# Side-chain recognition between a nanobody and a bacterial chaperone

The target was a chaperone protein from Enterobacterales.

Target sequence: MISREENINFNSVLCLYEALGLDPLHEPAVLINDDLEIYFDEAFEGLEMSCPLIVLPDNSERLQTILSINYASPVTLAVDAERSVLLALYRLPAQSSEEEMLAGLSLFVESVEQLLQEPALRPA

Starting nanobody, numbered sequentially along the chain: QLQLVESGGGLVQAGGSMRLSCAASGTLRIFLMGWHRQAPGKQRELVAKILGSSTIYDDSVKGRFTISRDNTKNTVYLQMNSLKVEDTAVYYCAARVNPLSGEPYWGQGTQVTVSS

Folding the sequences together gives this model.
Amino acid sequence: MISREENINFNSVLCLYEALGLDPLHEPAVLINDDLEIYFDEAFEGLEMSCPLIVLPDNSERLQTILSINYASPVTLAVDAERSVLLALYRLPAQSSEEEMLAGLSLFVESVEQLLQEPALRPA
Amino acid sequence: QLQLVESGGGLVQAGGSMRLSCAASGTLRIFLMGWHRQAPGKQRELVAKILGSSTIYDDSVKGRFTISRDNTKNTVYLQMNSLKVEDTAVYYCAARVNPLSGEPYWGQGTQVTVSS
Repeated sequence: MISREENINFNSVLCLYEALGLDPLHEPAVLINDDLEIYFDEAFEGLEMSCPLIVLPDNSERLQTILSINYASPVTLAVDAERSVLLALYRLPAQSSEEEMLAGLSLFVESVEQLLQEPALRPA
Repeated sequence: QLQLVESGGGLVQAGGSMRLSCAASGTLRIFLMGWHRQAPGKQRELVAKILGSSTIYDDSVKGRFTISRDNTKNTVYLQMNSLKVEDTAVYYCAARVNPLSGEPYWGQGTQVTVSS
């Protein structure tokens, strides 16, 4: 019953990298399936995962379609601060265990793979 | 640190073609690369951006310019065809390395001059 979860609040990214067998000093992003670059932030509300998907489209109808896809998506589709790209986001609470972080990553990857099947998220 | 080195600019006749290259030094992952240009007396404006195979172009260059990227080399290219005098500008390479932090890295620019 007792888990070896430690001070996850300030080391969530390092904990996840260790669990994945990766070196955080040389990998600012985790590469999945050759093309999915997943970035992590250990902000004060816990672990945030992000994956850039496409450059931000300038077509209003396409953007509205993307918002409709977002409604049903288990992860959030969002625009970055510079309004350059559409990206997927997923957050886990600060108190998440290693097991919960790995499960969250798996869900995130699966969700992104499904999202990339949508015509509205294909490269122009 | 990341350095961007543009090459390929110069003088070309209207109707001609030119290819710009921008190589990023180092082995950092770059998720977004692009080209901007600044004509005399104008603001710097977007020309094209690329993320993986996803691209976007300014309307003024669609169908004439093609952006491409060699992900293994962190090198971005801009193939410019059917050049017009209005394409005369300094062309800047831009790169972003983290979607969660904002500022792009910029090259020093390469001059493209299209003569009539």

All structures and effects on binding described here were a prediction model's estimates, presumably sensible but never measured.

## 1. Position 53

Mutating the nanobody's serine 53 to valine, in CDR2, left predicted affinity about the same. Neither version could be placed reliably on the target, so there were no contacts to compare. The starting design remained the incumbent, the best so far and the parent of the next mutant.

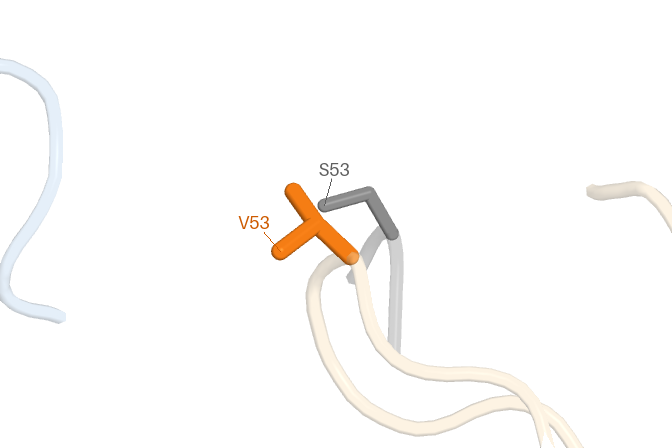
Serine 53 (gray) to valine (orange), with the old binder laid onto the new pose; target residues, blue in close-ups, are too distant to appear here. Throughout, dashed lines are the polar contacts of just the one model drawn; the text counts only contacts that most of the models share.

## 2. Positions 53 and 54

Changing serine 53 to glycine and serine 54 to aspartate was predicted to be tolerated, without benefit. Added flexibility and a negative charge left the binding mode as uncertain as before, and the incumbent stayed.

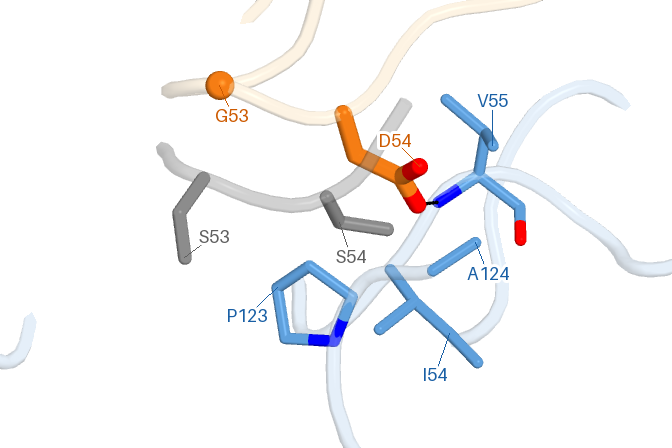
Serine 53 to glycine and serine 54 to aspartate, with target Ile54, Val55, Pro123 and Ala124.

## 3. Positions 53 and 98

A mutant combining serine 53 to leucine with asparagine 98 to phenylalanine ranked worse and was dropped. It put larger, hydrophobic side chains into CDR2 and CDR3, but without a dependable complex the loss could not be traced to either.

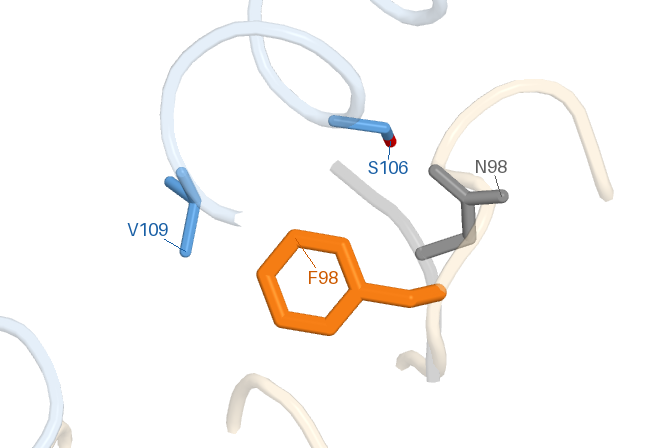
Asparagine 98 to phenylalanine, with target Ser106 and Val109 and the old binder laid onto the new pose.

## 4. Position 52

Predicted affinity rose on mutation of glycine 52 to arginine, and this mutant became the incumbent. The nanobody now took up a defined position. Its Arg52, in CDR2, lay against target Asp35, formed a salt bridge with Glu37 and hydrogen-bonded to the backbone of Pro52 and Leu53. A long, positive side chain can engage both acidic groups and backbone carbonyls, which probably helped anchor this otherwise unsettled design.

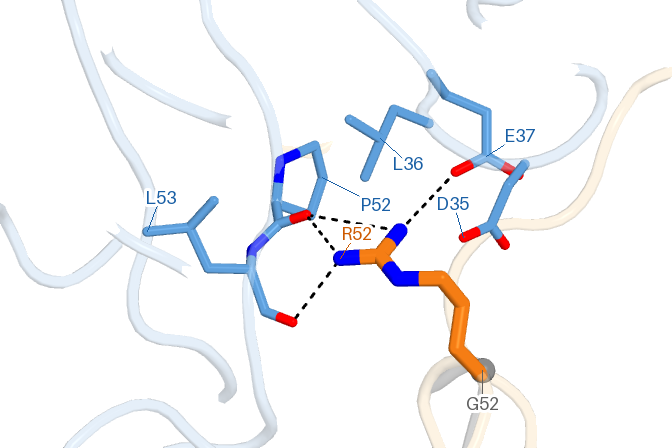
Glycine 52 to arginine, with target Asp35, Leu36, Glu37, Pro52 and Leu53.

## 5. Position 53

The modelled interaction got weaker when serine 53 was changed to methionine. In the incumbent, which was kept, the serine rested against Pro123 in a target loop, whereas the mutant had no reliable placement. A long side chain may have fitted poorly there.

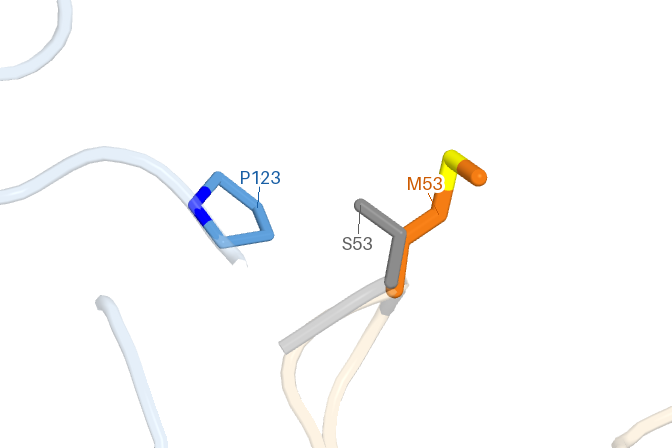
Serine 53 to methionine, with target Pro123.

## 6. Positions 54 and 56

Together, serine 54 to histidine and isoleucine 56 to tyrosine were predicted to be severely damaging, and neither was retained. In CDR2, Ser54 had touched target Ile54 and Pro123 and hydrogen-bonded to the backbone of Val55, while the nanobody's Ile56 had lain against target Val55 and Asp58. The mutant lacked a credible binding mode. Either aromatic ring might have crowded this close approach.

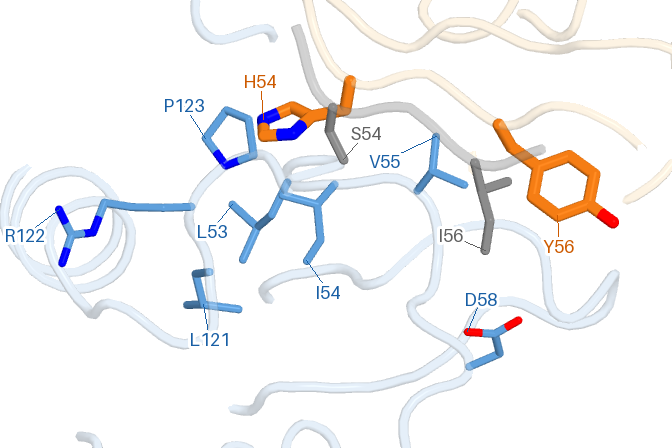
Serine 54 to histidine and isoleucine 56 to tyrosine, with target residues including Ile54, Val55, Asp58 and Pro123.

## 7. Positions 52 and 56

With arginine 52 changed to serine and isoleucine 56 to valine, predicted affinity was far lower. The complex became uncertain, and the incumbent stood. Serine was presumably unable to replace arginine's salt bridge to target Glu37, and valine offered less surface to target Val55 and Asp58. The cost of each could not be separated.

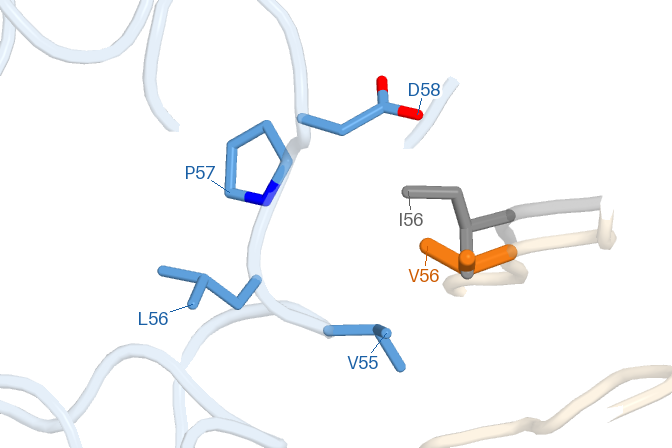
Isoleucine 56 to valine, with target Val55, Leu56, Pro57 and Asp58.

## 8. Positions 29 and 52

The mutant carrying arginine 29 to valine and arginine 52 to phenylalanine ranked far worse and was discarded. Both arginines had formed salt bridges with target Glu37, and Arg29, in CDR1, had also touched target Leu31. No dependable arrangement survived, perhaps because the glutamate was deprived of its positive partners, though neither mutation was tested alone.

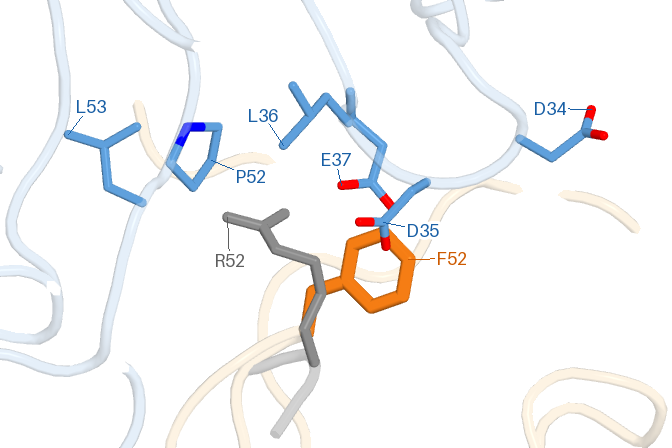
Arginine 52 to phenylalanine, with the mutant laid onto the earlier pose beside target Asp35, Glu37, Pro52 and Leu53.

## 9. Positions 30 and 32

Predicted affinity fell steeply with isoleucine 30 to leucine and leucine 32 to threonine, both in CDR1, so the incumbent was kept. Its Ile30 only grazed target Glu37, while its Leu32 sat against target Val85. The mutant could not be placed with confidence. Loss of the hydrophobic contact with Val85 was a plausible cause, but the change at position 30 may have contributed.

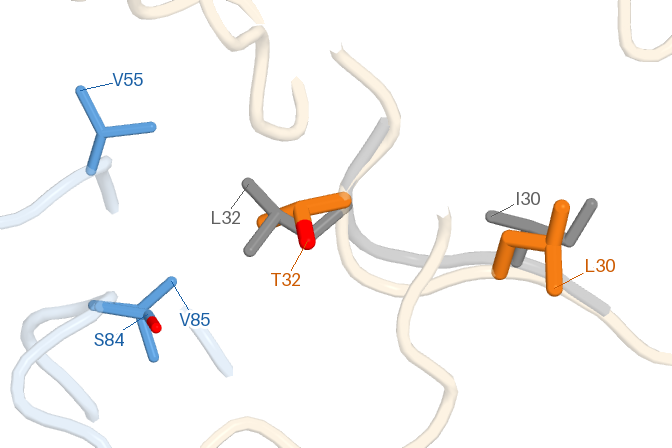
Isoleucine 30 to leucine and leucine 32 to threonine, with the mutant laid onto the earlier pose beside target Val55, Ser84 and Val85.

## 10. Positions 52 and 96

Mutating arginine 52 to asparagine and arginine 96 to alanine made the modelled interaction much weaker, and the pair was set aside. Arg96, in CDR3, had engaged a target loop through a salt bridge to Asp80, contact with Glu82 and a hydrogen bond to Ser84. The mutant, whose position was unresolved, lacked both this side chain and the arginine facing target Glu37. Either loss might have dominated.

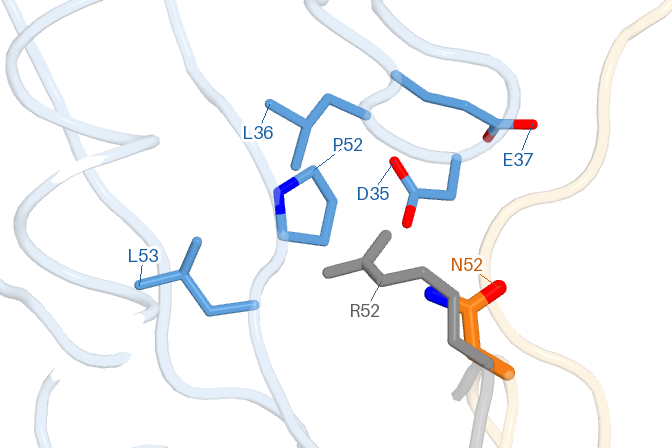
Arginine 52 to asparagine, with target Asp35, Leu36, Glu37, Pro52 and Leu53.

## 11. Position 31

Phenylalanine 31 to histidine, in CDR1, was predicted to be damaging and was not kept. The phenyl ring had covered target Pro52 and Val85, whereas histidine instead touched and hydrogen-bonded to Glu37. Elsewhere, nanobody Lys49 gained a hydrogen bond to target Ser84 and nanobody Leu100 met target Leu87, but Arg52 lost its bond to the backbone of target Pro52. The new contacts apparently did not repay the loss of hydrophobic packing.

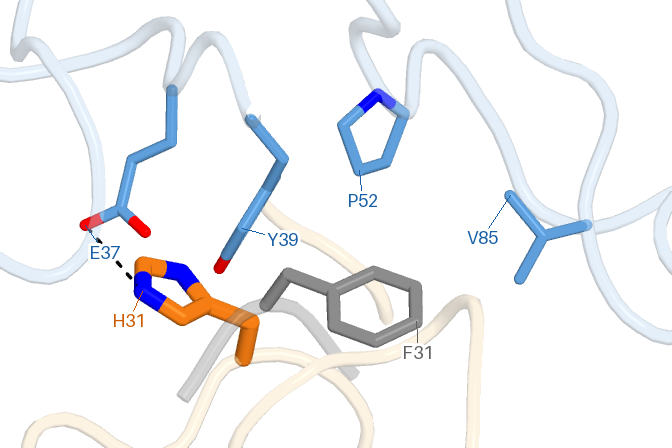
Phenylalanine 31 to histidine, with target Glu37, Tyr39, Pro52 and Val85.

## 12. Position 100

Leucine 100 to tyrosine, in CDR3, was predicted to be advantageous, giving a new incumbent. Leucine had merely brushed target Asp41, Glu48 and Ser50. Tyrosine packed against these strand residues as well as Tyr39 and Phe40, and hydrogen-bonded to Glu48 and Ser50. The nanobody's Arg52 also gained contact with target Leu36. A broad ring tipped with a hydroxyl, which can both donate and accept hydrogen bonds, seemed well matched to this partly aromatic, partly polar surface.

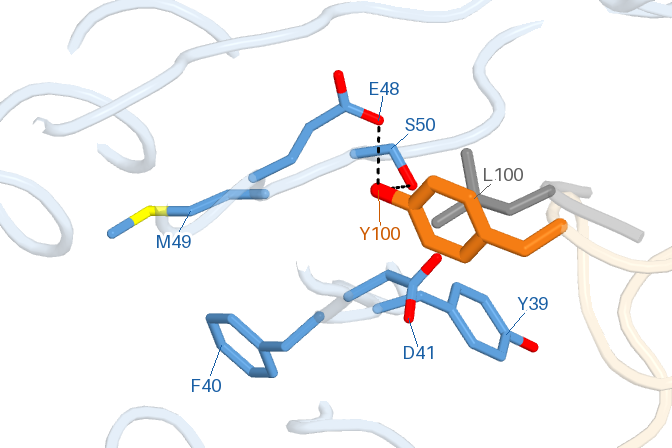
Leucine 100 to tyrosine, with target Tyr39, Phe40, Asp41, Glu48, Met49 and Ser50.

## 13. Position 51

Changing leucine 51 to glycine lowered predicted affinity greatly, and the leucine was retained. This CDR2 side chain had occupied a hydrophobic patch formed by target Pro52, Ile54 and Val85, and without it no convincing complex emerged. Glycine probably left the patch uncovered and may also have loosened the loop.

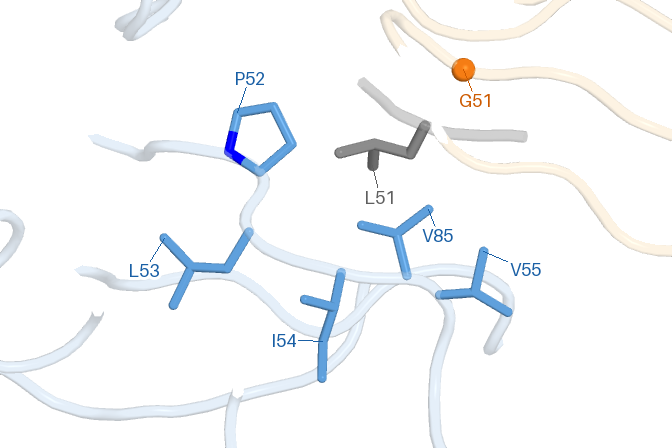
Leucine 51 to glycine, with target Pro52, Leu53, Ile54, Val55 and Val85.

## 14. Position 98

Asparagine 98 to methionine ranked far worse than the incumbent, which stayed. The mutant had no settled orientation, yet the asparagine had made only glancing contact with target Tyr39, so the contacts did not explain the loss. A role in shaping CDR3 was one possibility.

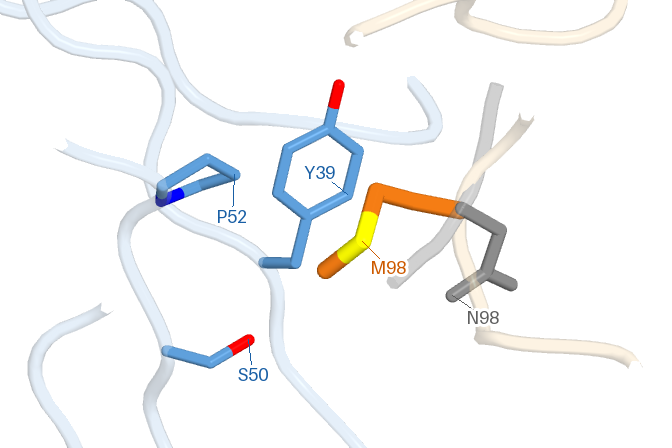
Asparagine 98 to methionine, with target Tyr39, Ser50 and Pro52.

## 15. Positions 30 and 52

With isoleucine 30 changed to proline and arginine 52 to asparagine, predicted affinity was higher, and both mutations passed into the incumbent. Beforehand, Ile30 had skimmed target Glu37. Arg52 had touched target Asp35 and Leu36 and hydrogen-bonded to the Leu53 backbone, its salt bridge by then having shifted to Asp35. Neither new residue made a steady target contact, and nanobody Arg29 lost touch with target Leu31.

The contacts therefore did not account for the gain. Proline may have stiffened CDR1 favorably, and Tyr100 may have made the arginine dispensable, but neither mutation could be credited separately.

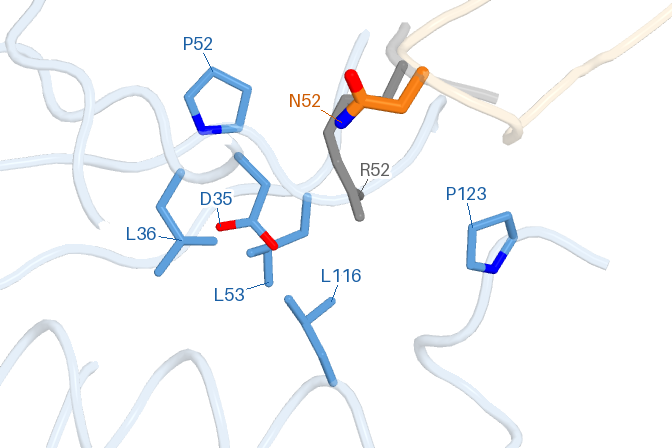
Arginine 52 to asparagine, with target Asp35, Leu36, Pro52, Leu53, Leu116 and Pro123.

## 16. Position 28

The modelled interaction was essentially unchanged by leucine 28 to proline, in CDR1. The new proline rested against the target's own Pro28, which leucine had scarcely reached. This closer contact brought no evident benefit, and the incumbent kept its leucine.

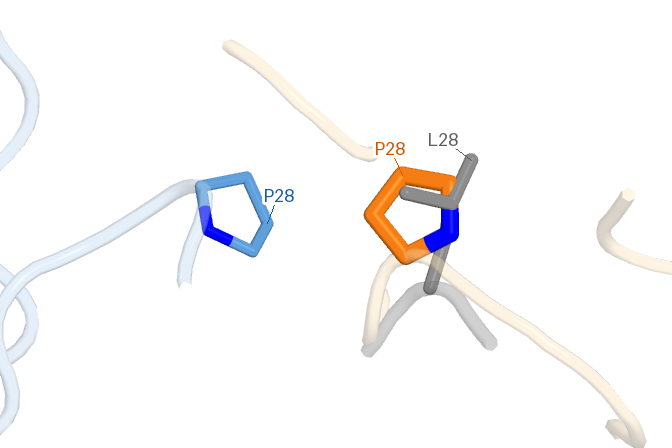
Nanobody leucine 28 to proline, with target Pro28.

## 17. Positions 99 and 100

Proline 99 to serine, combined with tyrosine 100 to leucine, caused a large fall in predicted affinity and was not carried forward. Nanobody Pro99 had lain against target Tyr39, while Tyr100 had spanned the nearby strands and hydrogen-bonded to target Glu48 and Ser50. The mutant's placement was doubtful. Leucine's side chain cannot make those bonds, and serine may have relaxed CDR3, so both changes could have mattered.

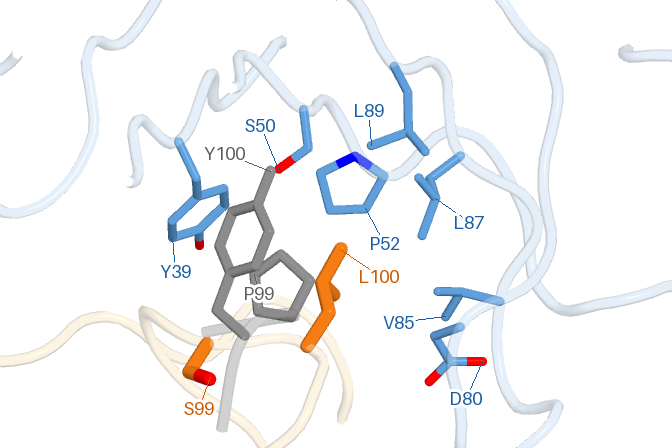
Proline 99 to serine and tyrosine 100 to leucine, with target residues including Tyr39, Ser50, Pro52 and Leu87.

## 18. Position 31

Mutation of phenylalanine 31 to valine was predicted to be highly damaging, leaving the incumbent in place. The ring had reached target Tyr39, Pro52 and Val85, while the valine mutant gave no trustworthy complex. Together with the histidine result, this suggested that the position needed both size and hydrophobicity.

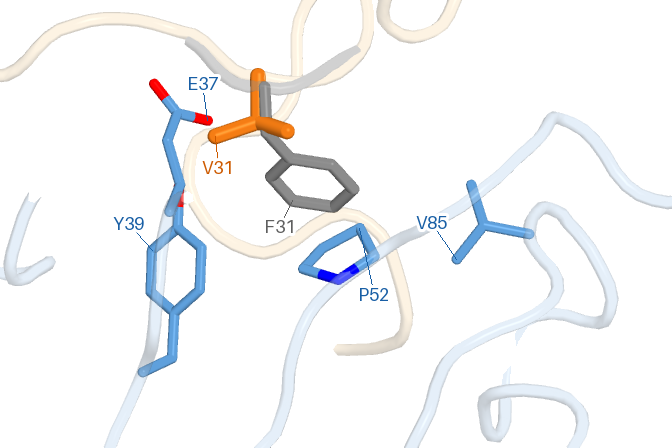
Phenylalanine 31 to valine, with the mutant laid onto the earlier pose beside target Glu37, Tyr39, Pro52 and Val85.

## 19. Position 96

Arginine 96 to leucine weakened the modelled interaction and was not adopted. Arginine had formed salt bridges with target Asp80 and Glu82 and a hydrogen bond to Ser84, whereas leucine found no lasting contact. Made alone, this mutation supported the inference that the acidic loop favored a positive, hydrogen-bonding partner.

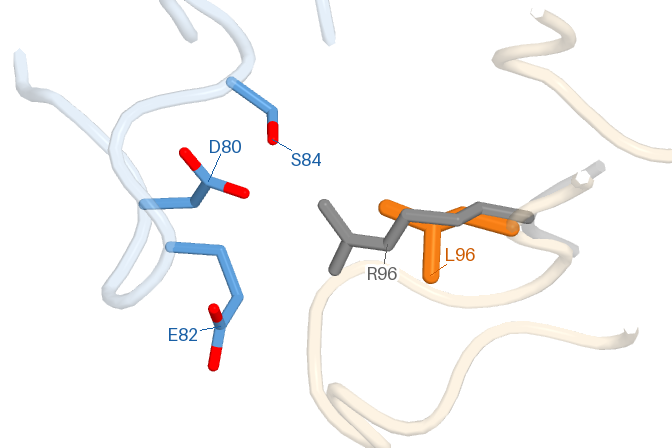
Arginine 96 to leucine, with target Asp80, Glu82 and Ser84.

## What the predictions favored

The best design overall was mutant 15, which differed from the start by isoleucine 30 to proline, glycine 52 to asparagine and leucine 100 to tyrosine. It ranked far better than the starting nanobody, and its interface was predicted with moderate confidence.

Final sequence: QLQLVESGGGLVQAGGSMRLSCAASGTLRPFLMGWHRQAPGKQRELVAKILNSSTIYDDSVKGRFTISRDNTKNTVYLQMNSLKVEDTAVYYCAARVNPYSGEPYWGQGTQVTVSS

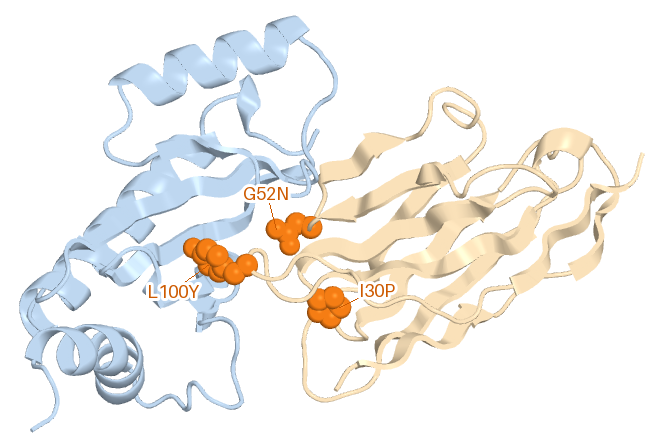
The whole final complex, with the target pale blue, the nanobody pale orange and the side chains that differ from the start as orange spheres.

The predictions favored a binder that covered the target's hydrophobic patch at Pro52, Ile54 and Val85 with large nonpolar side chains: Phe31 and Leu51, accompanied by Leu32. At binder position 100 they preferred a hydrogen-bonding aromatic ring, reaching target Glu48 and Ser50, with Pro99 alongside against target Tyr39. Positive side chains met the acidic groups, binder Arg96 pairing with Asp80 and Glu82, and binder Arg29 with Glu37. In CDR2, the small Ser53 and Ser54 fitted against target Pro123, and Lys49, Ser54 and Ile56 gathered around target Val55. One possible repulsion, between framework Asp59 and target Asp58, went untested.

Changes to avoid in the binder, according to the predictions, were shrinking Phe31 or Leu51, making position 31 polar, removing the charge at 96, and placing long hydrophobic side chains at 53 or 98. Aromatic rings at 54 and 56 were disfavored as a pair. Arginine at 52 was preferred to glycine, but was not required once Tyr100 was present and Pro30 and Asn52 came in together.